The target is an alcohol dehydrogenase from Actinomycetes. The site of interest consists mainly of two strand segments, the short helix between them and the neighbouring loops.

Target sequence: MWALRQPGPGRFERVEVPAPTAGDLRDGEVLLRLKAGAICGSDVPKFLGHLDPDNPYTGHVGVPLHEIVAEVVASRADALPPGCRVVGIARTSHGLAEYLINPASLLHRLDGGLDDVRSTIVQPVATALSTLNRMPDVRGARVAVLGLGPLGLLFTHALKSRGADRVIGVDRVDRSDVAATFGVDELVTTNTRQWADTDWDDDKRPSVCVEAIGHRQEIVADAITALAPHGHLFVFGLPEDHYVLPMRPFFRKHLTLQAGTTVDWRRYLAEAEAYVHEHPELSASYITHVFPMSRAQEAYETYAQPAAGRLKVALTAEF

The starting design is a 65-residue minibinder: MIDVYDFPPTLKLKINKATRKLQVLDENDKVLGEEPVEPDKKTYAVIRLYDKDGKLVTEIEVVKL

Computed backbone of the complex, before any changes:
């Protein structure tokens, strides 16, 4: 079978390896034929050769791609029969291969109506819906999303759909081309410090902030500065090993900070497919670039550089 | 210092003004750990999160800014 491997940081090579077989399946596993995938921000450090102690699979065959759409070829999971299409997570980010073995618990059977490429958006939508399920009720609230990358824009869309009165989006990249489509009522094209240093009227402060940038402690401090009293901060961006929290404003405002990861993937993938069907603007607008697998090097380089007009980058299983 | 072992998928960080304590909470508002807020210190508190195997995953230092 074809697969990709990294001979070094930032480089892919095509390799031929033995294909996994139905005989290799454990209970609850499926054999998948890849149809499409999409690049996540968490795949970029692995592509660049950065060690992740929580994901030791960097440099392994088929790594890194974890957002996948595939066809089930063989199954030891009754819910996912052979011939069905699935969306979900490649457990070890091993999606850059013709075939892969995966737990069925990380996959959802697609009901149809979307092609393979557009179906890849179901996984990041599931992440956004899982996040909202853990947040306070946003009906009638002023909410801010810090970072309007691919995931940040799903947060703005879902917050607006859940009845937020005003959705503020903050990013240095100009997102004016897609802001309204993704439910942003107030687009702020600047850095978060400059936004947070606004001369606030108290009734204009957000009651909820979502941090969707990651890797920068200053973003947390900026969110705390902007938040209304009794406000809620959800930290979703790629975490660092160490965070410094500004205690004085946190204490004086009675703030709540919340973080967490998605669990119960099958449930949230099912809810996400329903959400995507209900909101056809997502499947129409979210994927901006599609590459064949033969151009995976270019796809990852494109995704590694934030730019206006670039949201989600998808891959087809074609050479 | 607040040590949280085998931390749940969702955590909340909150100040209880009545007790003047920094609290780490689960999704159901169960207190997993707490420490008094000491405004005279440069560092008010350190929170350490450990996985099910006892590995340190993250550290949050709450400081005077």
């Amino acid at each position: 079978m074809w697969a990709l491997r990294q001979p070094g940081p930032g480089r892919f090579e095509r390799v031929e390896v033995p294909a996994p077989t139905a005989g290799d399946l454990r209970d609850g596993e499926v054999l998948l034929r890849l149809k499409a995938g999409a690049i996540c921000g968490s795949d970029v450090p692995k592509f660049l050769g950065h060690l992740d102690p929580d994901n030791p699979y960097t440099g392994h065959v088929g790594v890194p791609l974890h957002e996948i759409v595939a066809e089930v070829v063989a199954s030891r999971a009754d819910a996912l029969p052979p011939g069905c299409r699935v969306v979900g997570i490649a457990r070890t980010s091993h999606g850059l291969a013709e075939y892969l073995i995966n737990p069925a618990s990380l996959l959802h059977r697609l009901d149809g109506g979307l092609d393979d490429v557009r179906s890849t958006i179901v996984q990041p939508v599931a992440t956004a819906l899982s996040t909202l399920n853990r947040m306070p009720d946003v009906r009638g609230a002023r909410v801010a999303v810090l970072g309007l990358g691919p995931l940040g824009l799903l947060f703005t869309h879902a917050l607006k759909s859940r009845g937020a009165d005003r959705v503020i989006g903050v990013d240095r990249v100009d997102r004016s081309d897609v802001a309204a489509t993704f439910g942003v009522d107030e687009l702020v094209t600047t850095n978060t410090r400059q936004w947070a240093d606004t001369d606030w009227d108290d009734d204009k402060r957000p009651s909820v902030c979502v941090e969707a940038i990651g890797h920068r402690q200053e973003i947390v401090a900026d969110a705390i500065t902007a938040l209304a009293p009794h406000g809620h901060l959800f930290v979703f961006g790629l975490p660092e090993d160490h965070y410094v929290l500004p205690m004085r404003p946190f204490f004086r405002k009675h703030l709540t900070l919340q973080a967490g990861t998605t669990v119960d993937w099958r449930r949230y993938l099912a809810e996400a497919e329903a959400y995507v069907h209900e909101h056809p603007e997502l499947s129409a607008s979210y994927i901006t670039h599609v590459f064949p697998m033969s151009r995976a090097q270019e796809a990852y380089e494109t995704y590694a550089q934030p730019a206006a007009g670039r949201l989600k980058v998808a891959l087809t299983a074609e050479f | 210092m607040i040590d949280v072992y085998d931390f749940p998928p969702t955590l909340k960080l909150k100040i209880n003004k009545a007790t003047r304590k920094l609290q780490v909470l689960d999704e159901n508002d169960k207190v997993l750990g707490e420490e008094p807020v000491e405004p005279d210190k440069k560092t008010y508190a350190v929170i350490r999160l450990y996985d099910k195997d006892g590995k340190l995953v993250t550290e949050i230092e709450v400081v005077k800014l």

All structures and binding effects described here are computed by a model, not measured. Each mutant is made from the baseline, the best design so far, and compared with it. At first the baseline is the starting design, which the model cannot place reliably on the target.

The first mutant, K17L/V37L, puts leucine at two binder loop positions and is predicted to weaken binding. Neither parent nor mutant has a dependable placement, so no contact explains the result, and the effects of the two swaps cannot be separated.

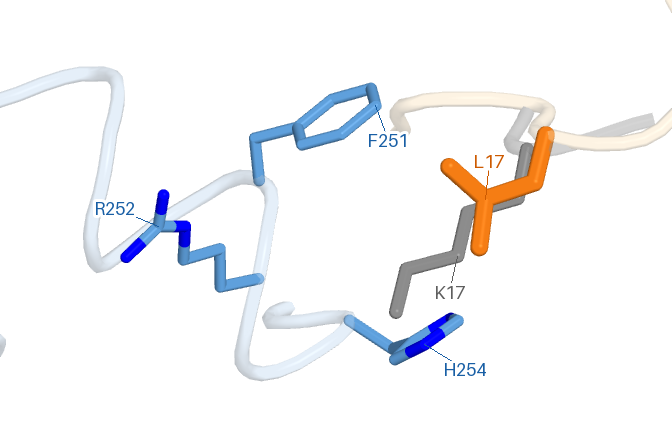
K17L near target F251, R252 and H254, with the old side chain in gray, the new one in orange and target residues in blue. Throughout, dashed lines are the polar contacts of just the one model drawn; some don't hold up in repeat predictions, and the text doesn't count them.

T58S, in the binder's sixth strand, leaves predicted binding about the same. Serine keeps the hydroxyl and gives up a methyl group, but the binder's position remains uncertain, and T58 stays.

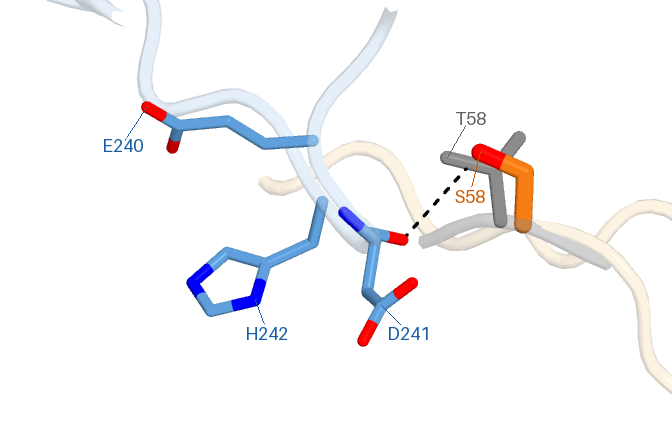
T58S beside target E240, D241 and H242.

In the second strand, K12A/K14Y is expected to hurt. It trades two positive charges for a small side chain and an aromatic one, though without a reliable complex the loss cannot be traced to either.

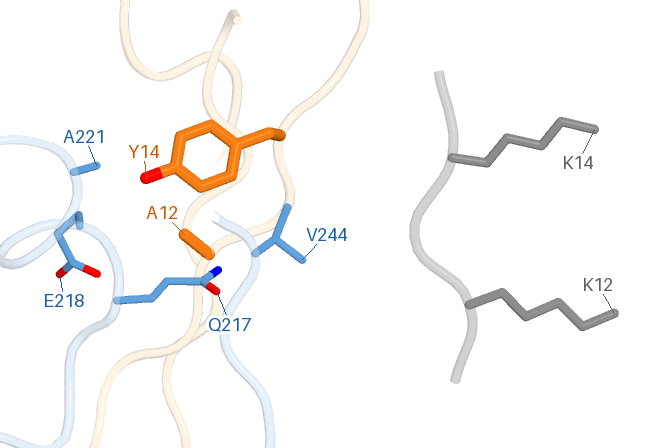
K12A/K14Y, with the old binder laid onto the new pose, near target Q217, E218, A221 and V244.

With K17D/T58D, predicted binding is weaker. These swaps reverse a loop charge and add an acid to the sixth strand. The docking is still too uncertain to show what either aspartate would face.

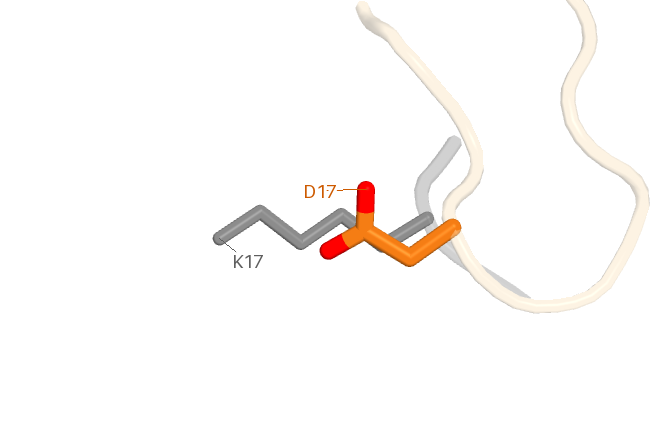
K17D, with the old binder laid onto the new pose and no target residue close enough to draw.

P9L, in the loop leading into the second strand, is predicted to impair binding. Removing proline may loosen that loop, but there are no trustworthy contacts to support this inference.

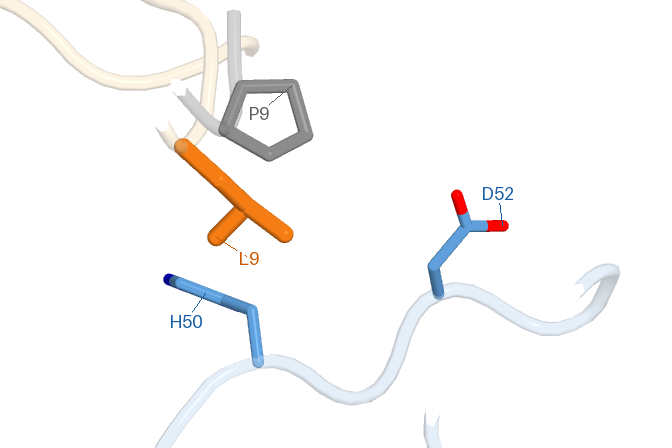
P9L, with the old binder laid onto the new pose, near target H50 and D52.

E59Q, in the sixth strand, is predicted to strengthen binding. The binder now settles into a defined position, with the backbone of Q59 hydrogen-bonded to the backbones of target D241 and Y243. Glutamate has the same backbone groups, so the benefit probably comes from removing a negative charge near the target's acidic E240 and D241, which could let the strands pair. This mutant becomes the baseline.

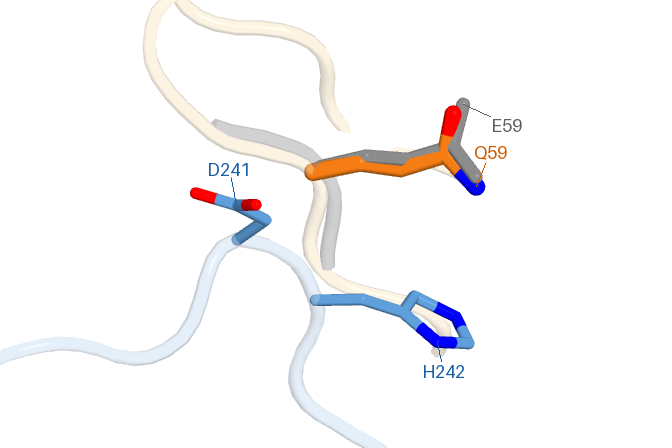
E59Q next to target D241 and H242.

K12Q, in the second strand, is expected to hurt. In the baseline, K12 rests against target Q258; with glutamine, the binder no longer docks reliably. Lysine's reach or charge may matter here, which would also fit the earlier K12A/K14Y result.

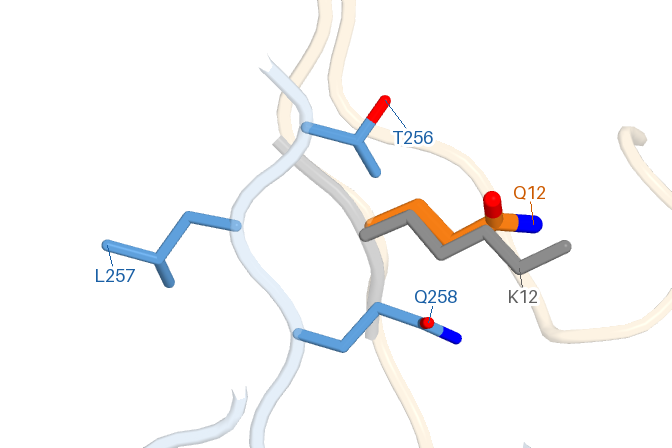
K12Q alongside target T256, L257 and Q258.

Predicted binding is far weaker with V63P, near the end of the sixth strand. V63 lies against target V244 and forms backbone hydrogen bonds with target L245 and M247, whereas the mutant has no well-defined placement. Proline lacks a backbone NH and fits poorly in a regular strand, so it probably disrupts the pairing.

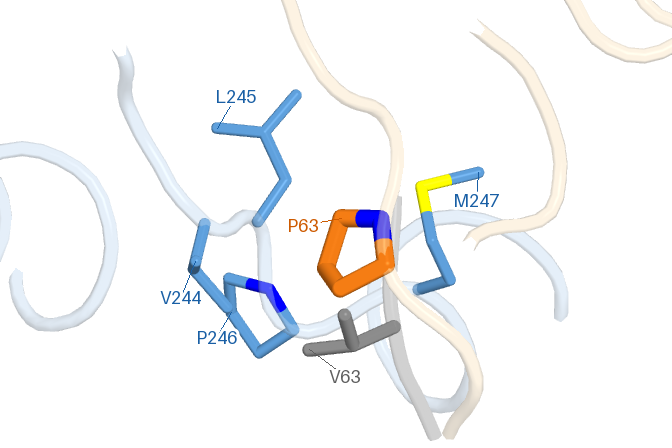
V63P with target V244, L245, P246 and M247.

One position earlier, V62M is predicted to improve binding greatly. Valine touches target L245 and M247; methionine keeps those contacts and also reaches F250. Its longer, flexible side chain appears to fill this hydrophobic patch more fully.

Elsewhere, binder K14 gains contact with target T256, and binder K17 with target F251. Binder T58 comes to rest on target Y243 while losing a hydrogen bond to the backbone of target D241. A single swap can thus adjust the wider interface, and V62M is carried forward with E59Q.

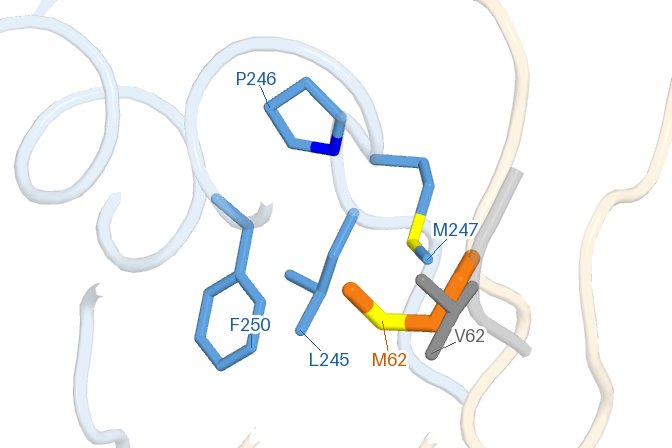
V62M among target L245, P246, M247 and F250.

E61Q, in the same strand, is predicted to weaken binding. Backbone pairing with target Y243 and L245 survives, but the hydrogen bond to target H242 disappears, as does binder K17's contact with target F251. The carboxylate may be the better partner for that histidine. The same chemical change was favored at position 59, so each charge needs judging by its neighbours.

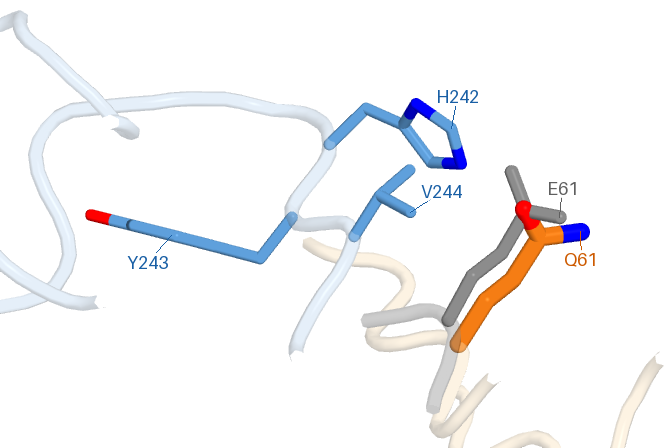
E61Q opposite target H242, Y243 and V244.

L11F/K17Y, which places aromatic rings in the second strand and the loop after it, is expected to help. F11 keeps leucine's backbone pairing with target A259 and now also packs against that residue. Like the lysine before it, Y17 touches target F251 and H254, but it hydrogen-bonds to the backbone of F251 instead of to H254. The rings plausibly cover these surfaces better, although neither swap can be credited alone. Both enter the baseline.

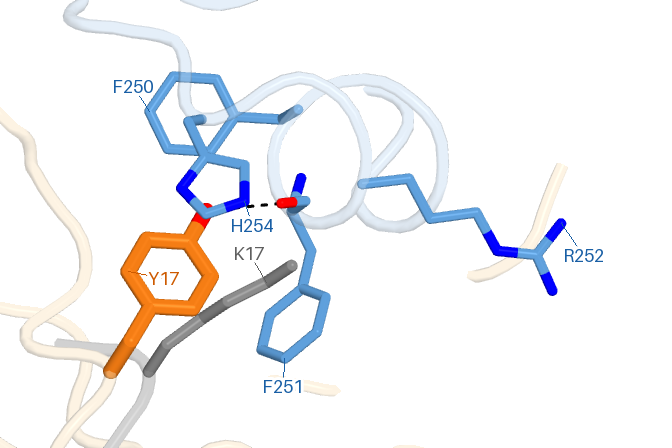
K17Y near target F250, F251, R252 and H254.

With L13I, in the second strand, predicted binding is essentially unchanged. Isoleucine preserves the packing and backbone pairing with target L257 and adds contact with target F250. An extra contact need not bring a net gain, and the baseline keeps L13.

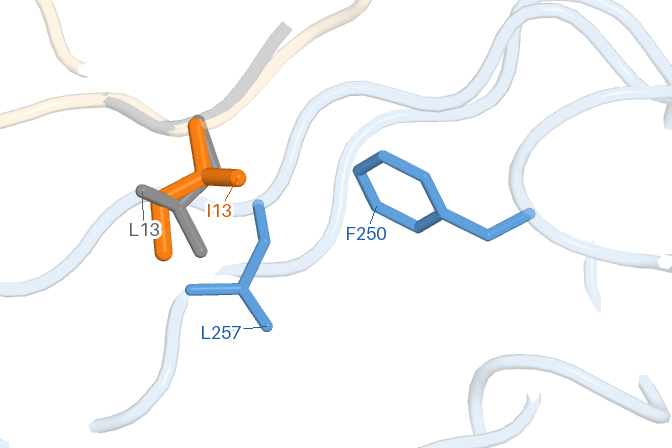
L13I beside target F250 and L257.

I15F/E61D alters both the second and sixth strands and is predicted to impair binding. I15 touches target F250 and F251, while F15 retains only F251. D61 keeps glutamate's contacts with target H242, Y243 and L245. Binder L13 and L22 gain contact with target F250 and F251, respectively, while binder K14 and V37 lose contact with target T256 and M247. This mutant alone cannot show which swap is responsible.

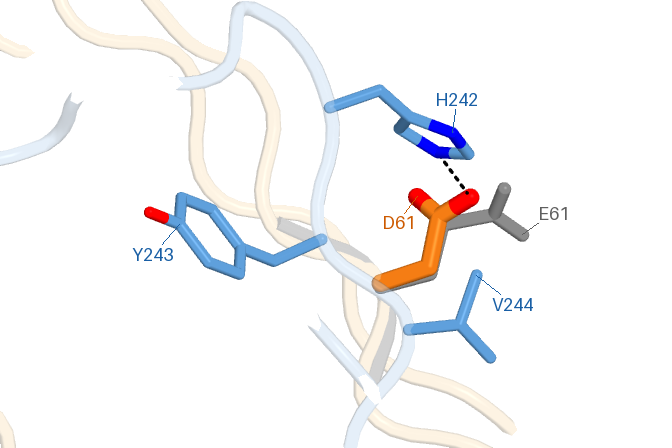
E61D with target H242, Y243 and V244.

On its own, I15F is expected to hurt. Contact with target F250 is again lost while F251 remains, suggesting that branched isoleucine fits against these rings better than a bulky, flat phenylalanine. This swap could account for the previous result, leaving the effect of E61D unresolved.

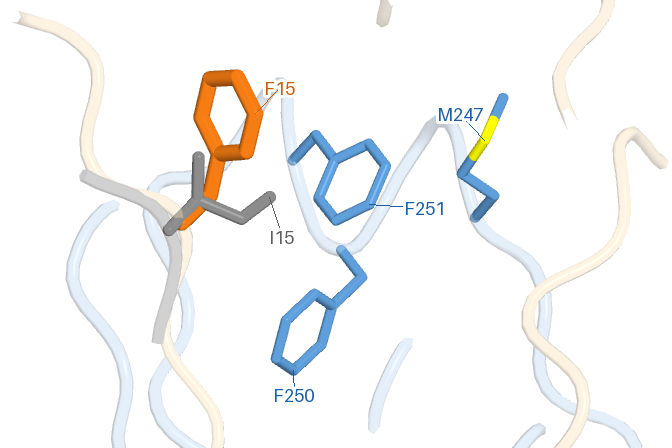
I15F near target M247, F250 and F251.

T58Q, in the sixth strand, makes little difference to predicted binding. Glutamine keeps the hydrogen bond to the backbone of target E240, adds one to the backbone of target L238, and leans on L238 in place of Y243. These changes may offset each other, and T58 is retained.

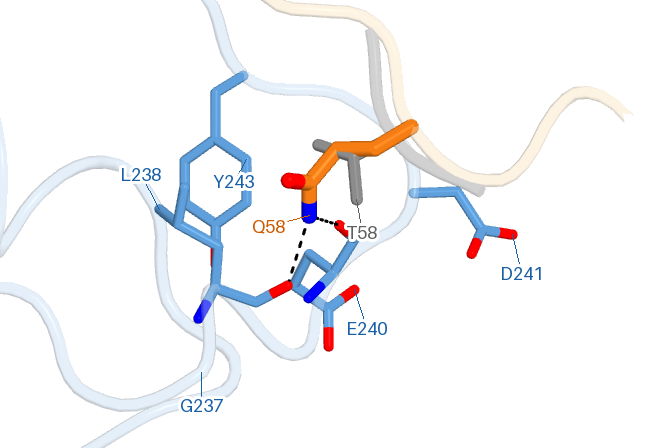
T58Q among target L238, E240, D241 and Y243.

The best design overall is L11F/K17Y/E59Q/V62M, whose predicted binding is far stronger than that of the starting design and whose modelled interface is well defined.

Final sequence: MIDVYDFPPTFKLKINYATRKLQVLDENDKVLGEEPVEPDKKTYAVIRLYDKDGKLVTQIEMVKL

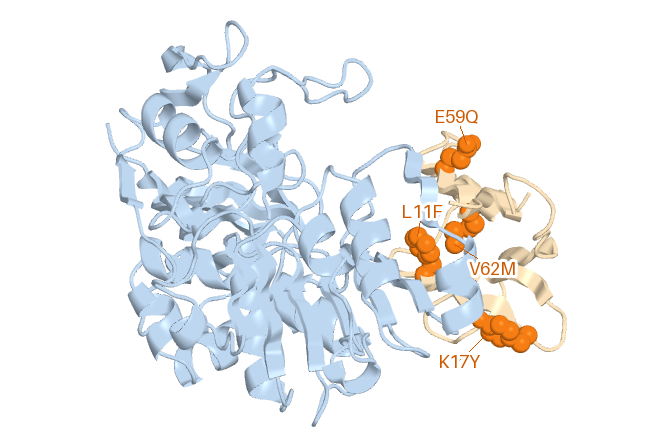
The whole final complex, with the target in pale blue, the binder in pale orange and the side chains that differ from the start as orange spheres.

For this target, the predictions favor a binder that pairs backbone to backbone with both strand segments. Binder Q59, E61 and V63 run along the target from D241 to M247, while binder P9, F11 and L13 pair with target T261, A259 and L257. Between them, the hydrophobic patch of target L245, M247, F250 and F251 is best served by a long, flexible methionine at binder position 62 and a branched isoleucine at 15. Aromatic residues at 11 and 17 are favored as a pair.

Charge preferences are local: a neutral amide at binder position 59 near the target's acidic loop, glutamate at 61 beside target H242, and lysine at 12 against target Q258. Position 58 appears tolerant of neutral polar side chains. The predictions argue against proline at 63, phenylalanine at 15, an acid at 59 and glutamine at 12 or 61, and, with less structural support, against replacing P9 with leucine.